Review of a minibinder against a YraN family protein

The target, a YraN family protein from a Bacteroidota bacterium, or possibly one domain of it: MGPYGEALAAAYLRTQGYRLLFQNWRSGPHEIDLIAWHQGELAFIEVRTVSAHAPSPPETSIGPSKQAALHRAIQHFLQENPAYSALPARIDIVAIRLTHPPEVVLLPDAFR

The starting 68-residue minibinder: QRPIKEENRKPAEKIVAALRKHLGMADEDLELFKEDMIRMDTSKVQEILALAEEGKYHEALAKVAREA

Here is the predicted structure of the unmutated complex.
Amino acid sequence: MGPYGEALAAAYLRTQGYRLLFQNWRSGPHEIDLIAWHQGELAFIEVRTVSAHAPSPPETSIGPSKQAALHRAIQHFLQENPAYSALPARIDIVAIRLTHPPEVVLLPDAFR
Amino acid sequence: QRPIKEENRKPAEKIVAALRKHLGMADEDLELFKEDMIRMDTSKVQEILALAEEGKYHEALAKVAREA
């Protein structure tokens, strides 16, 4: 489920002009689904998927705990990868409902 | 869209080869970055190539992204 959703997100983002830099970045407890360059910014991307049978569209918001975890992961990424630390950055959400064809919602700059 | 500068093709291919080998980037993404580089100012592509030749692969990639 997750690897398929992440592959769909990656393919979709390429069609939207994103330039993927890292996929499934992990360091210790930290995880970032996708890291890309788009429209002059470094985009840290959270991928959300739901089954085709879910009663509602994919959720495009992230709770405070996940937001905090993602912010910590991003700070850790920049500490380990200082070449990227001076780039303007944002957080994007790609929400996918696994219908045929998939329903995809891209929310650039979803939260700070 | 900026025009293609043919003098950038060989340097861009060298940069892509280095990024593929050392950063393990997917071919799809490398091809998109190559398309960006063949349209950049040649001086910027040469700066990126120098970084890659010095083994500064993430610095090179960050500069490709910034200059694209």

The site comprised target strand residues Arg19, Leu20, Leu21, Phe22 and Trp37, helical Arg14, Ala83 and Tyr84, and loop residues Tyr18, Asn81 and Leu87. Binder helix 2 lay against the arginines, Leu20 and Leu21, while helix 4 covered Leu21, the aromatic residues Phe22, Trp37 and Tyr84, and Ala83.

All structures and binding effects were computed, not measured. Mutations refer to the binder, and each design was built on and compared with the reference, the best design up to that point.

Design 1. Grafting p.Phe33Leu, p.Asp36Arg and p.Ala65Leu onto the starting binder improved its predicted grip. On helix 4, Ala65 had touched target Trp37 and made a backbone hydrogen bond to it; Leu65 lacked that bond but packed against both Trp37 and Leu21. On helix 2, Leu33 kept target Arg19 but lost Leu21, and Arg36 replaced a salt bridge to Arg19 with a like charge. Elsewhere, binder Met25 reached Leu21, Glu28 formed a salt bridge with Arg14 and Asp29 hydrogen-bonded to the Leu20 backbone, while Leu32 left Arg14. Added nonpolar packing by Leu65 was a plausible benefit, though not isolated. This became the reference.

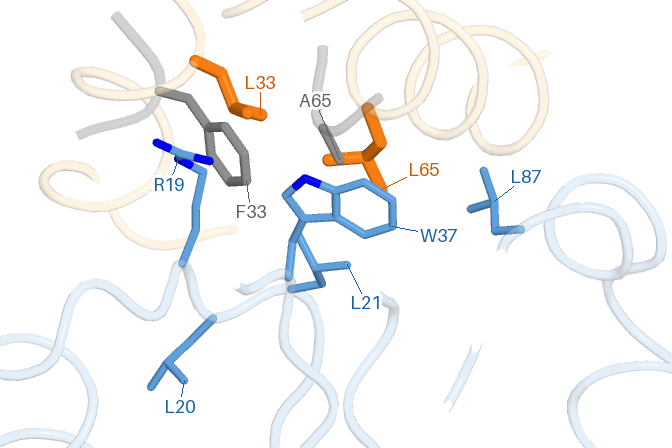
Mutations p.Ala65Leu and p.Phe33Leu near target Arg19, Leu21 and Trp37, with old side chains gray, new ones orange and target residues blue. Dashes in these pictures mark polar contacts in a single prediction; the description keeps to bonds found in a majority of the models.

Design 2. The pair p.Ala62Val and p.Arg66Tyr rendered the binder less potent in the prediction. Val62 kept the alanine's contacts with target Ala83 and Tyr84 and added Leu87, while Tyr66 packed against Leu87, which the arginine had only grazed. These added helix 4 contacts did not explain the decline.

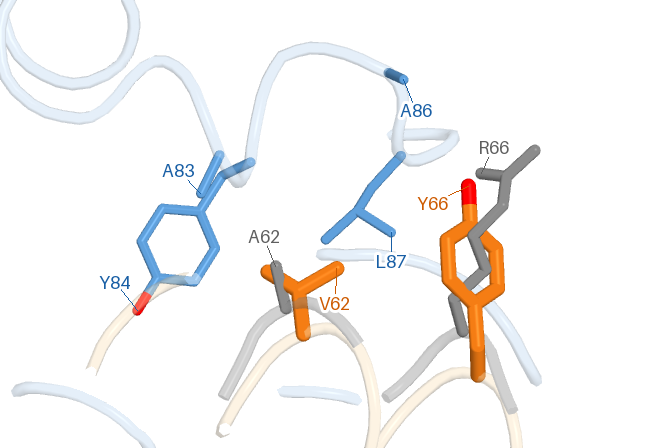
Mutations p.Ala62Val and p.Arg66Tyr near target Ala83, Tyr84 and Leu87.

Design 3. Where p.Arg36His and p.Leu65Lys were made, predicted affinity fell sharply, and the binder could not be placed reliably. Histidine removed a full positive charge beside target Arg19, but lysine brought one to the nonpolar surface of Leu21 and Trp37, the likelier liability.

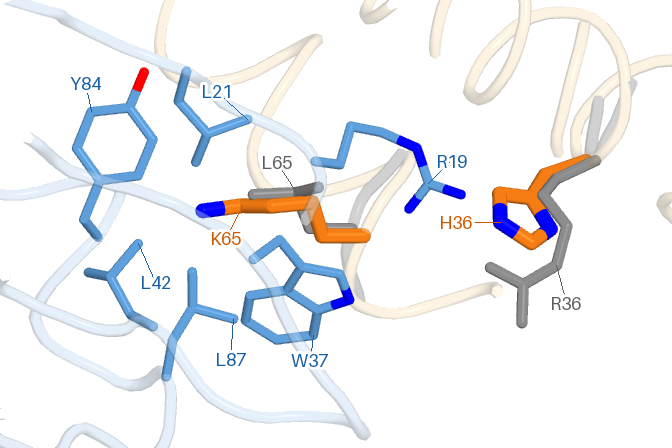
Mutations p.Leu65Lys and p.Arg36His, overlaid on the earlier design's pose, near target Arg19, Leu21 and Trp37.

Design 4. Grafting p.Leu23Ile and p.Leu65Met onto the reference greatly loosened its modelled grip and left its position uncertain. Leu23, on helix 1, had only brushed target Phe22 and Tyr84, whereas Leu65 had rested on Leu21 and Trp37. Both replacements were hydrophobic, suggesting that shape mattered at one or both positions.

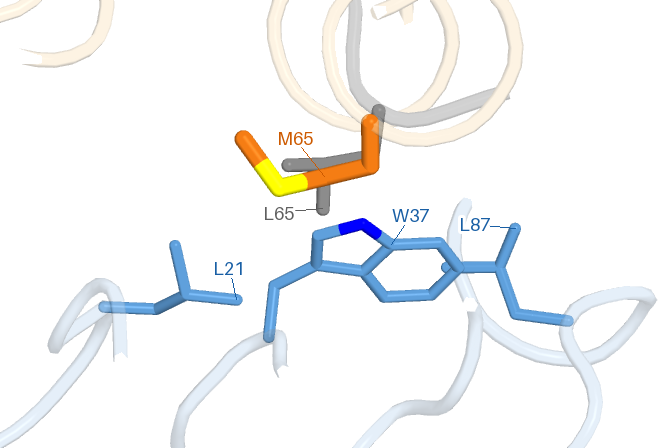
Mutation p.Leu65Met near target Leu21, Trp37 and Leu87.

Design 5. Together, p.Leu32Asp and p.Ala68Met made the binder more potent, as computed. Asp32 kept the leucine's packing against target Arg19 and added a salt bridge, and binder Arg36 no longer sat close to that arginine. At the C-terminus, Met68 lightly touched Trp37, where alanine had made no lasting contact. Better charge pairing seemed the likelier cause, although neither mutation was tested alone. Both were carried forward in the new reference.

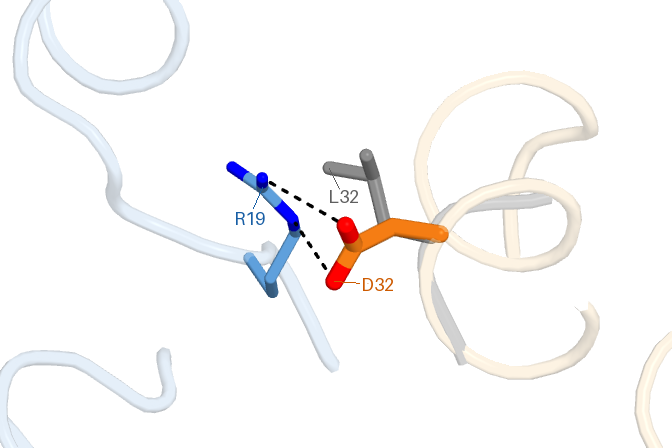
Mutation p.Leu32Asp beside target Arg19.

Design 6. With p.Asp32Glu and p.Ala62Tyr, expected affinity dropped steeply, and no dependable binding mode emerged. Glutamate preserved the charge that had paired with target Arg19 but lengthened its reach. Tyrosine put a large ring where a methyl group had met Ala83 and Tyr84, so crowding was a reasonable suspicion.

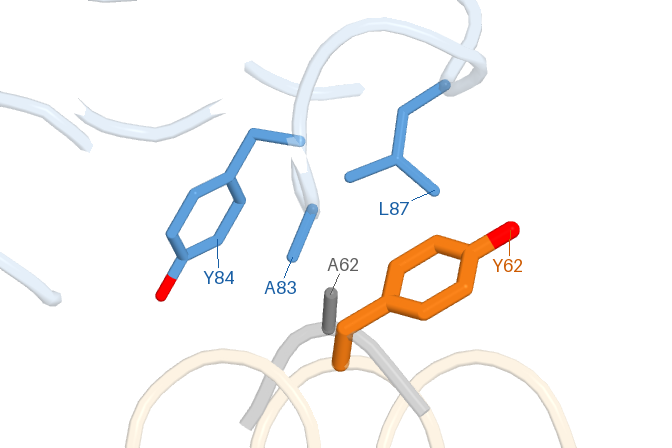
Mutation p.Ala62Tyr near target Ala83, Tyr84 and Leu87.

Design 7. Adding p.Ala26Arg and p.Leu65Ile weakened the predicted grip substantially. In the loop before helix 2, Arg26 placed a like charge near target Arg14, which alanine had scarcely touched. Ile65 kept Leu21 and Trp37 but lost the Leu87 contact that leucine made in this reference. Binder Asp29 lost its hydrogen bond to Leu20, Leu61 left Leu21, and Arg36 again approached Arg19. Met68 gained packing on Arg19, but repulsion and poorer packing elsewhere probably outweighed it.

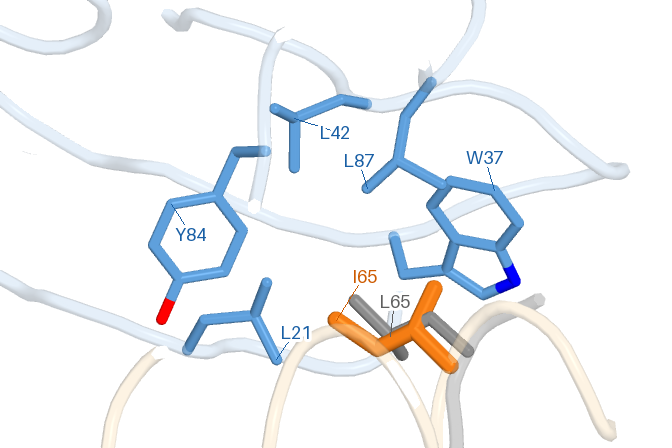
Mutation p.Leu65Ile near target Leu21, Trp37 and Leu87.

Design 8. Mutations p.Leu23Arg and p.Asp32Ser left the binder less potent in the model. Arg23 engaged the target more than leucine had, packing against Phe22 and hydrogen-bonding to the Leu21 backbone, and binder Met68 settled against Arg19 and Trp37. Ser32 still touched Arg19, but with a neutral hydrogen bond in place of the salt bridge. That lost charge may have cost more than the new contacts returned.

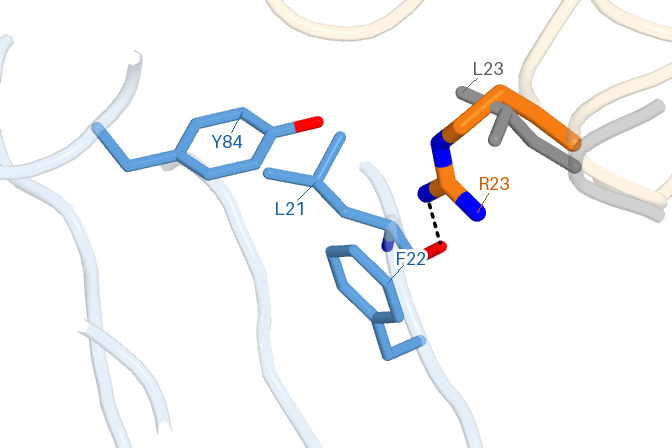
Mutation p.Leu23Arg near target Leu21, Phe22 and Tyr84.

Design 9. Where p.Leu23Glu and p.Asp29Phe were introduced, computed affinity plunged and the complex became ill-defined. Asp29 had formed a salt bridge with target Arg14, packed against Leu20 and hydrogen-bonded to its backbone. A phenyl ring could supply neither polar interaction, and Glu23 also put a charge near target Phe22 and Tyr84.

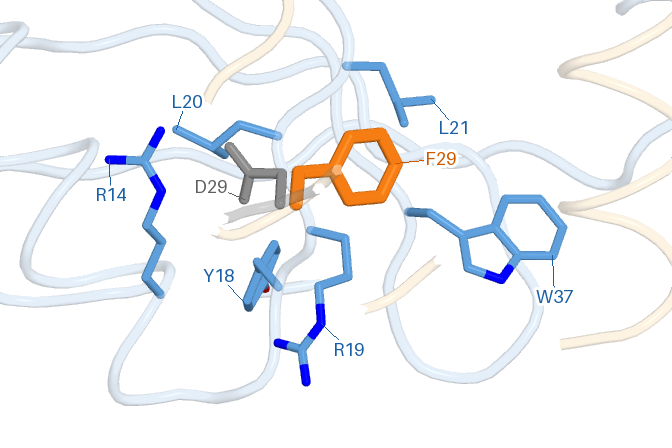
Mutation p.Asp29Phe, overlaid on the earlier design's pose, near target Arg14, Arg19 and Leu20.

Design 10. Grafting p.Glu28Asp, p.Glu59Lys and p.Leu65Phe onto the reference loosened its predicted grip severely, with no trustworthy placement. The mutations shortened an acid paired with target Arg14, reversed a charge beside Ala83, and enlarged the side chain against Leu21, Trp37 and Leu87. Any of them could have been responsible.

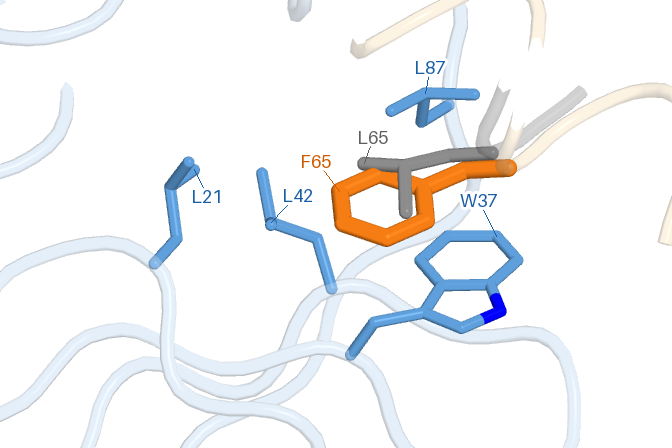
Mutation p.Leu65Phe near target Leu21, Trp37 and Leu87.

Design 11. The combination of p.Met25Gln, p.Asp32Leu and p.Met68Ala was predicted to make the binder far less potent, and its docking was unresolved. The two reversions gave up the acid at target Arg19 and the light touch on Trp37, making this simply design 1 with Gln25. Since design 1 had a defined pose, the comparison implicated the loop mutation: a polar amide probably suited target Leu21 less well than methionine had.

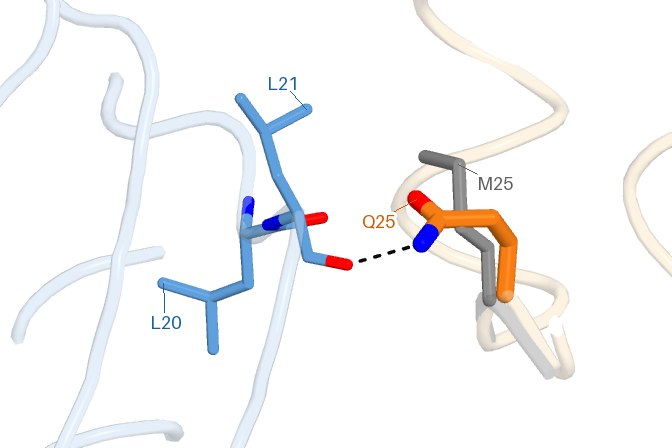
Mutation p.Met25Gln near target Leu20 and Leu21.

Design 12. With p.His58Ile and p.Glu59Trp on helix 4, modelled affinity fell a long way, and no convincing complex formed. His58 had packed against target Phe22 and Tyr84 while hydrogen-bonding to Asn81 and Tyr84. Isoleucine's side chain could not make those bonds, and tryptophan added considerable bulk where Glu59 had met Ala83.

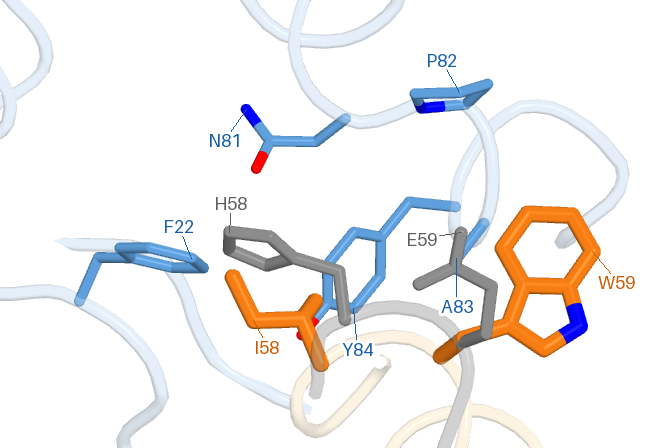
Mutations p.His58Ile and p.Glu59Trp near target Phe22, Asn81, Ala83 and Tyr84.

Design 13. Introducing p.Leu23Phe and p.Ala62Met greatly reduced the expected grip, leaving the binder's orientation in doubt. Both enlarged residues near target Tyr84, which Leu23 had grazed and Ala62 had packed against. Alongside designs 2 and 6, this suggested little room at position 62, though each also carried another mutation.

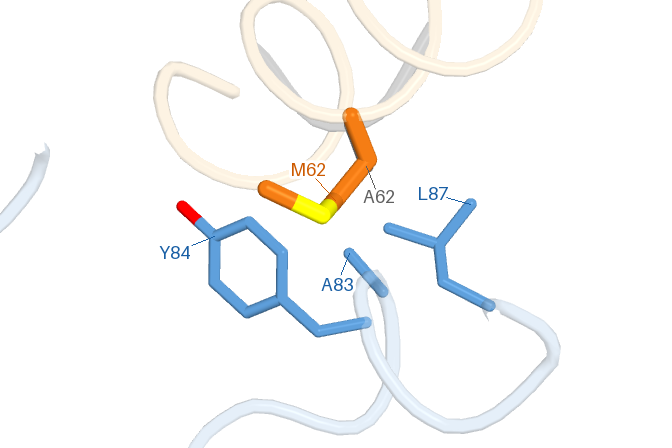
Mutation p.Ala62Met, overlaid on the earlier design's pose, near target Ala83, Tyr84 and Leu87.

Design 14. Mutations p.Asp32Trp, p.His58Tyr and p.Leu65Ala rendered the binder much less potent by prediction, without a reliable pose. Tryptophan removed the acid facing target Arg19, tyrosine changed the ring that had bonded to Asn81 and Tyr84, and alanine withdrew most of the side chain covering Leu21, Trp37 and Leu87. Their effects could not be separated.

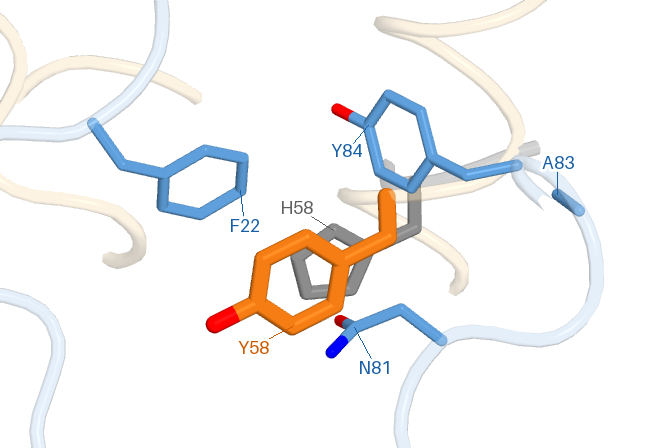
Mutation p.His58Tyr near target Phe22, Asn81 and Tyr84.

Design 15. Where p.Met25Trp, p.Leu65Tyr and p.Met68Ile were made, predicted affinity dropped heavily and the arrangement was uncertain. Met25 and Leu65 had both packed against target Leu21, and Met68 had skimmed Trp37. Two large aromatic residues converging on Leu21 may have overfilled that region.

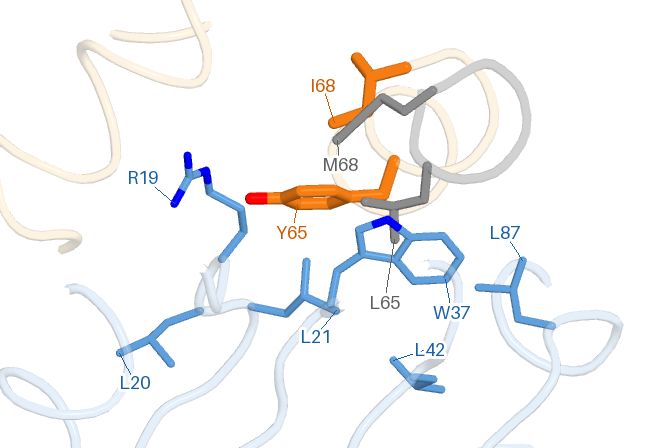
Mutations p.Leu65Tyr and p.Met68Ile near target Leu21, Trp37 and Leu87.

Design 16. Grafting p.Leu33Phe and p.Arg36Asp onto the reference tightened its computed grip. Neither Leu33 nor Arg36 had held a steady contact in that reference. With the starting residues restored, Phe33 packed against target Arg19 and Leu21, and Asp36 formed a salt bridge with Arg19. Binder Leu23 and Met68 also settled against Phe22 and Trp37, respectively. This became the reference, and suggested in hindsight that design 1 had improved despite its helix 2 mutations.

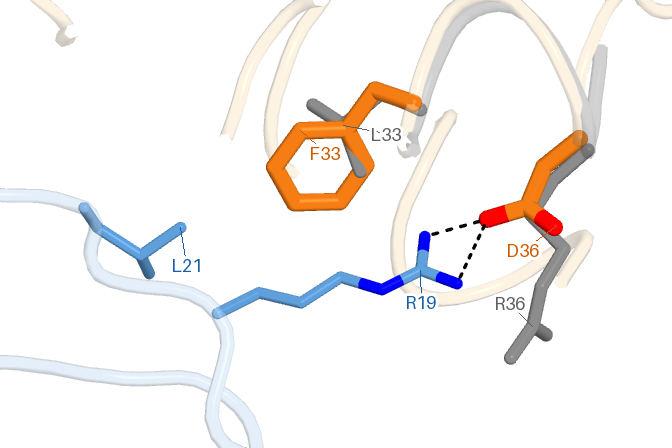
Mutations p.Leu33Phe and p.Arg36Asp near target Arg19 and Leu21.

Design 17. The pair p.Asp29Glu and p.Leu65Gln was expected to leave the binder far less potent, and gave no credible placement. Glutamate kept the charge, but its extra length may have disrupted the simultaneous contacts with target Arg14 and the Leu20 backbone. Glutamine set a polar group against Leu21 and Trp37.

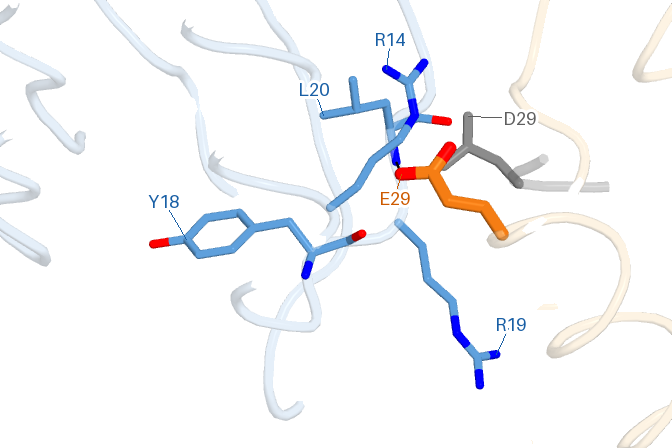
Mutation p.Asp29Glu near target Arg14, Arg19 and Leu20.

Design 16 was the best overall, with a confidently modelled interface and far better predicted binding than the start. It retained p.Leu32Asp, p.Ala65Leu and p.Ala68Met.

Its sequence: QRPIKEENRKPAEKIVAALRKHLGMADEDLEDFKEDMIRMDTSKVQEILALAEEGKYHEALAKVLREM

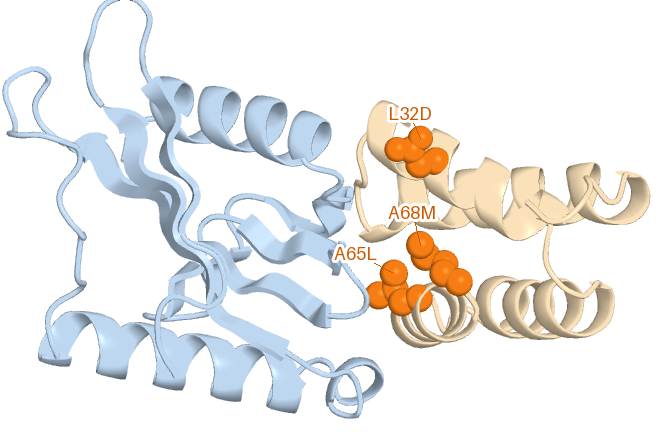
The final complex, with the target pale blue, the binder pale orange and side chains differing from the start shown as orange spheres.

The predictions favored an acidic helix 2 facing the target's arginines. Binder Glu28 and Asp29 paired with Arg14, and Asp29 also bonded to the Leu20 backbone. Asp36 paired with Arg19, against which Asp32 packed, though without its earlier salt bridge. Around target Leu21, Phe22 and Trp37, they favored nonpolar side chains: binder Leu23, Met25, Phe33, Leu61, Leu65 and Met68. Near target Asn81, Ala83 and Tyr84, they favored keeping the hydrogen-bonding His58 and the small Ala62, with Glu59 on Ala83 and Arg66 on Leu87.

The predictions argued against positive charges near the target arginines, glutamine at binder position 25, anything larger than alanine at 62, and replacing Asp29, His58 or Leu65, even with similar residues. Because mutations came in combinations, most of these preferences remained inferences, and extra contacts alone did not reliably improve predicted binding.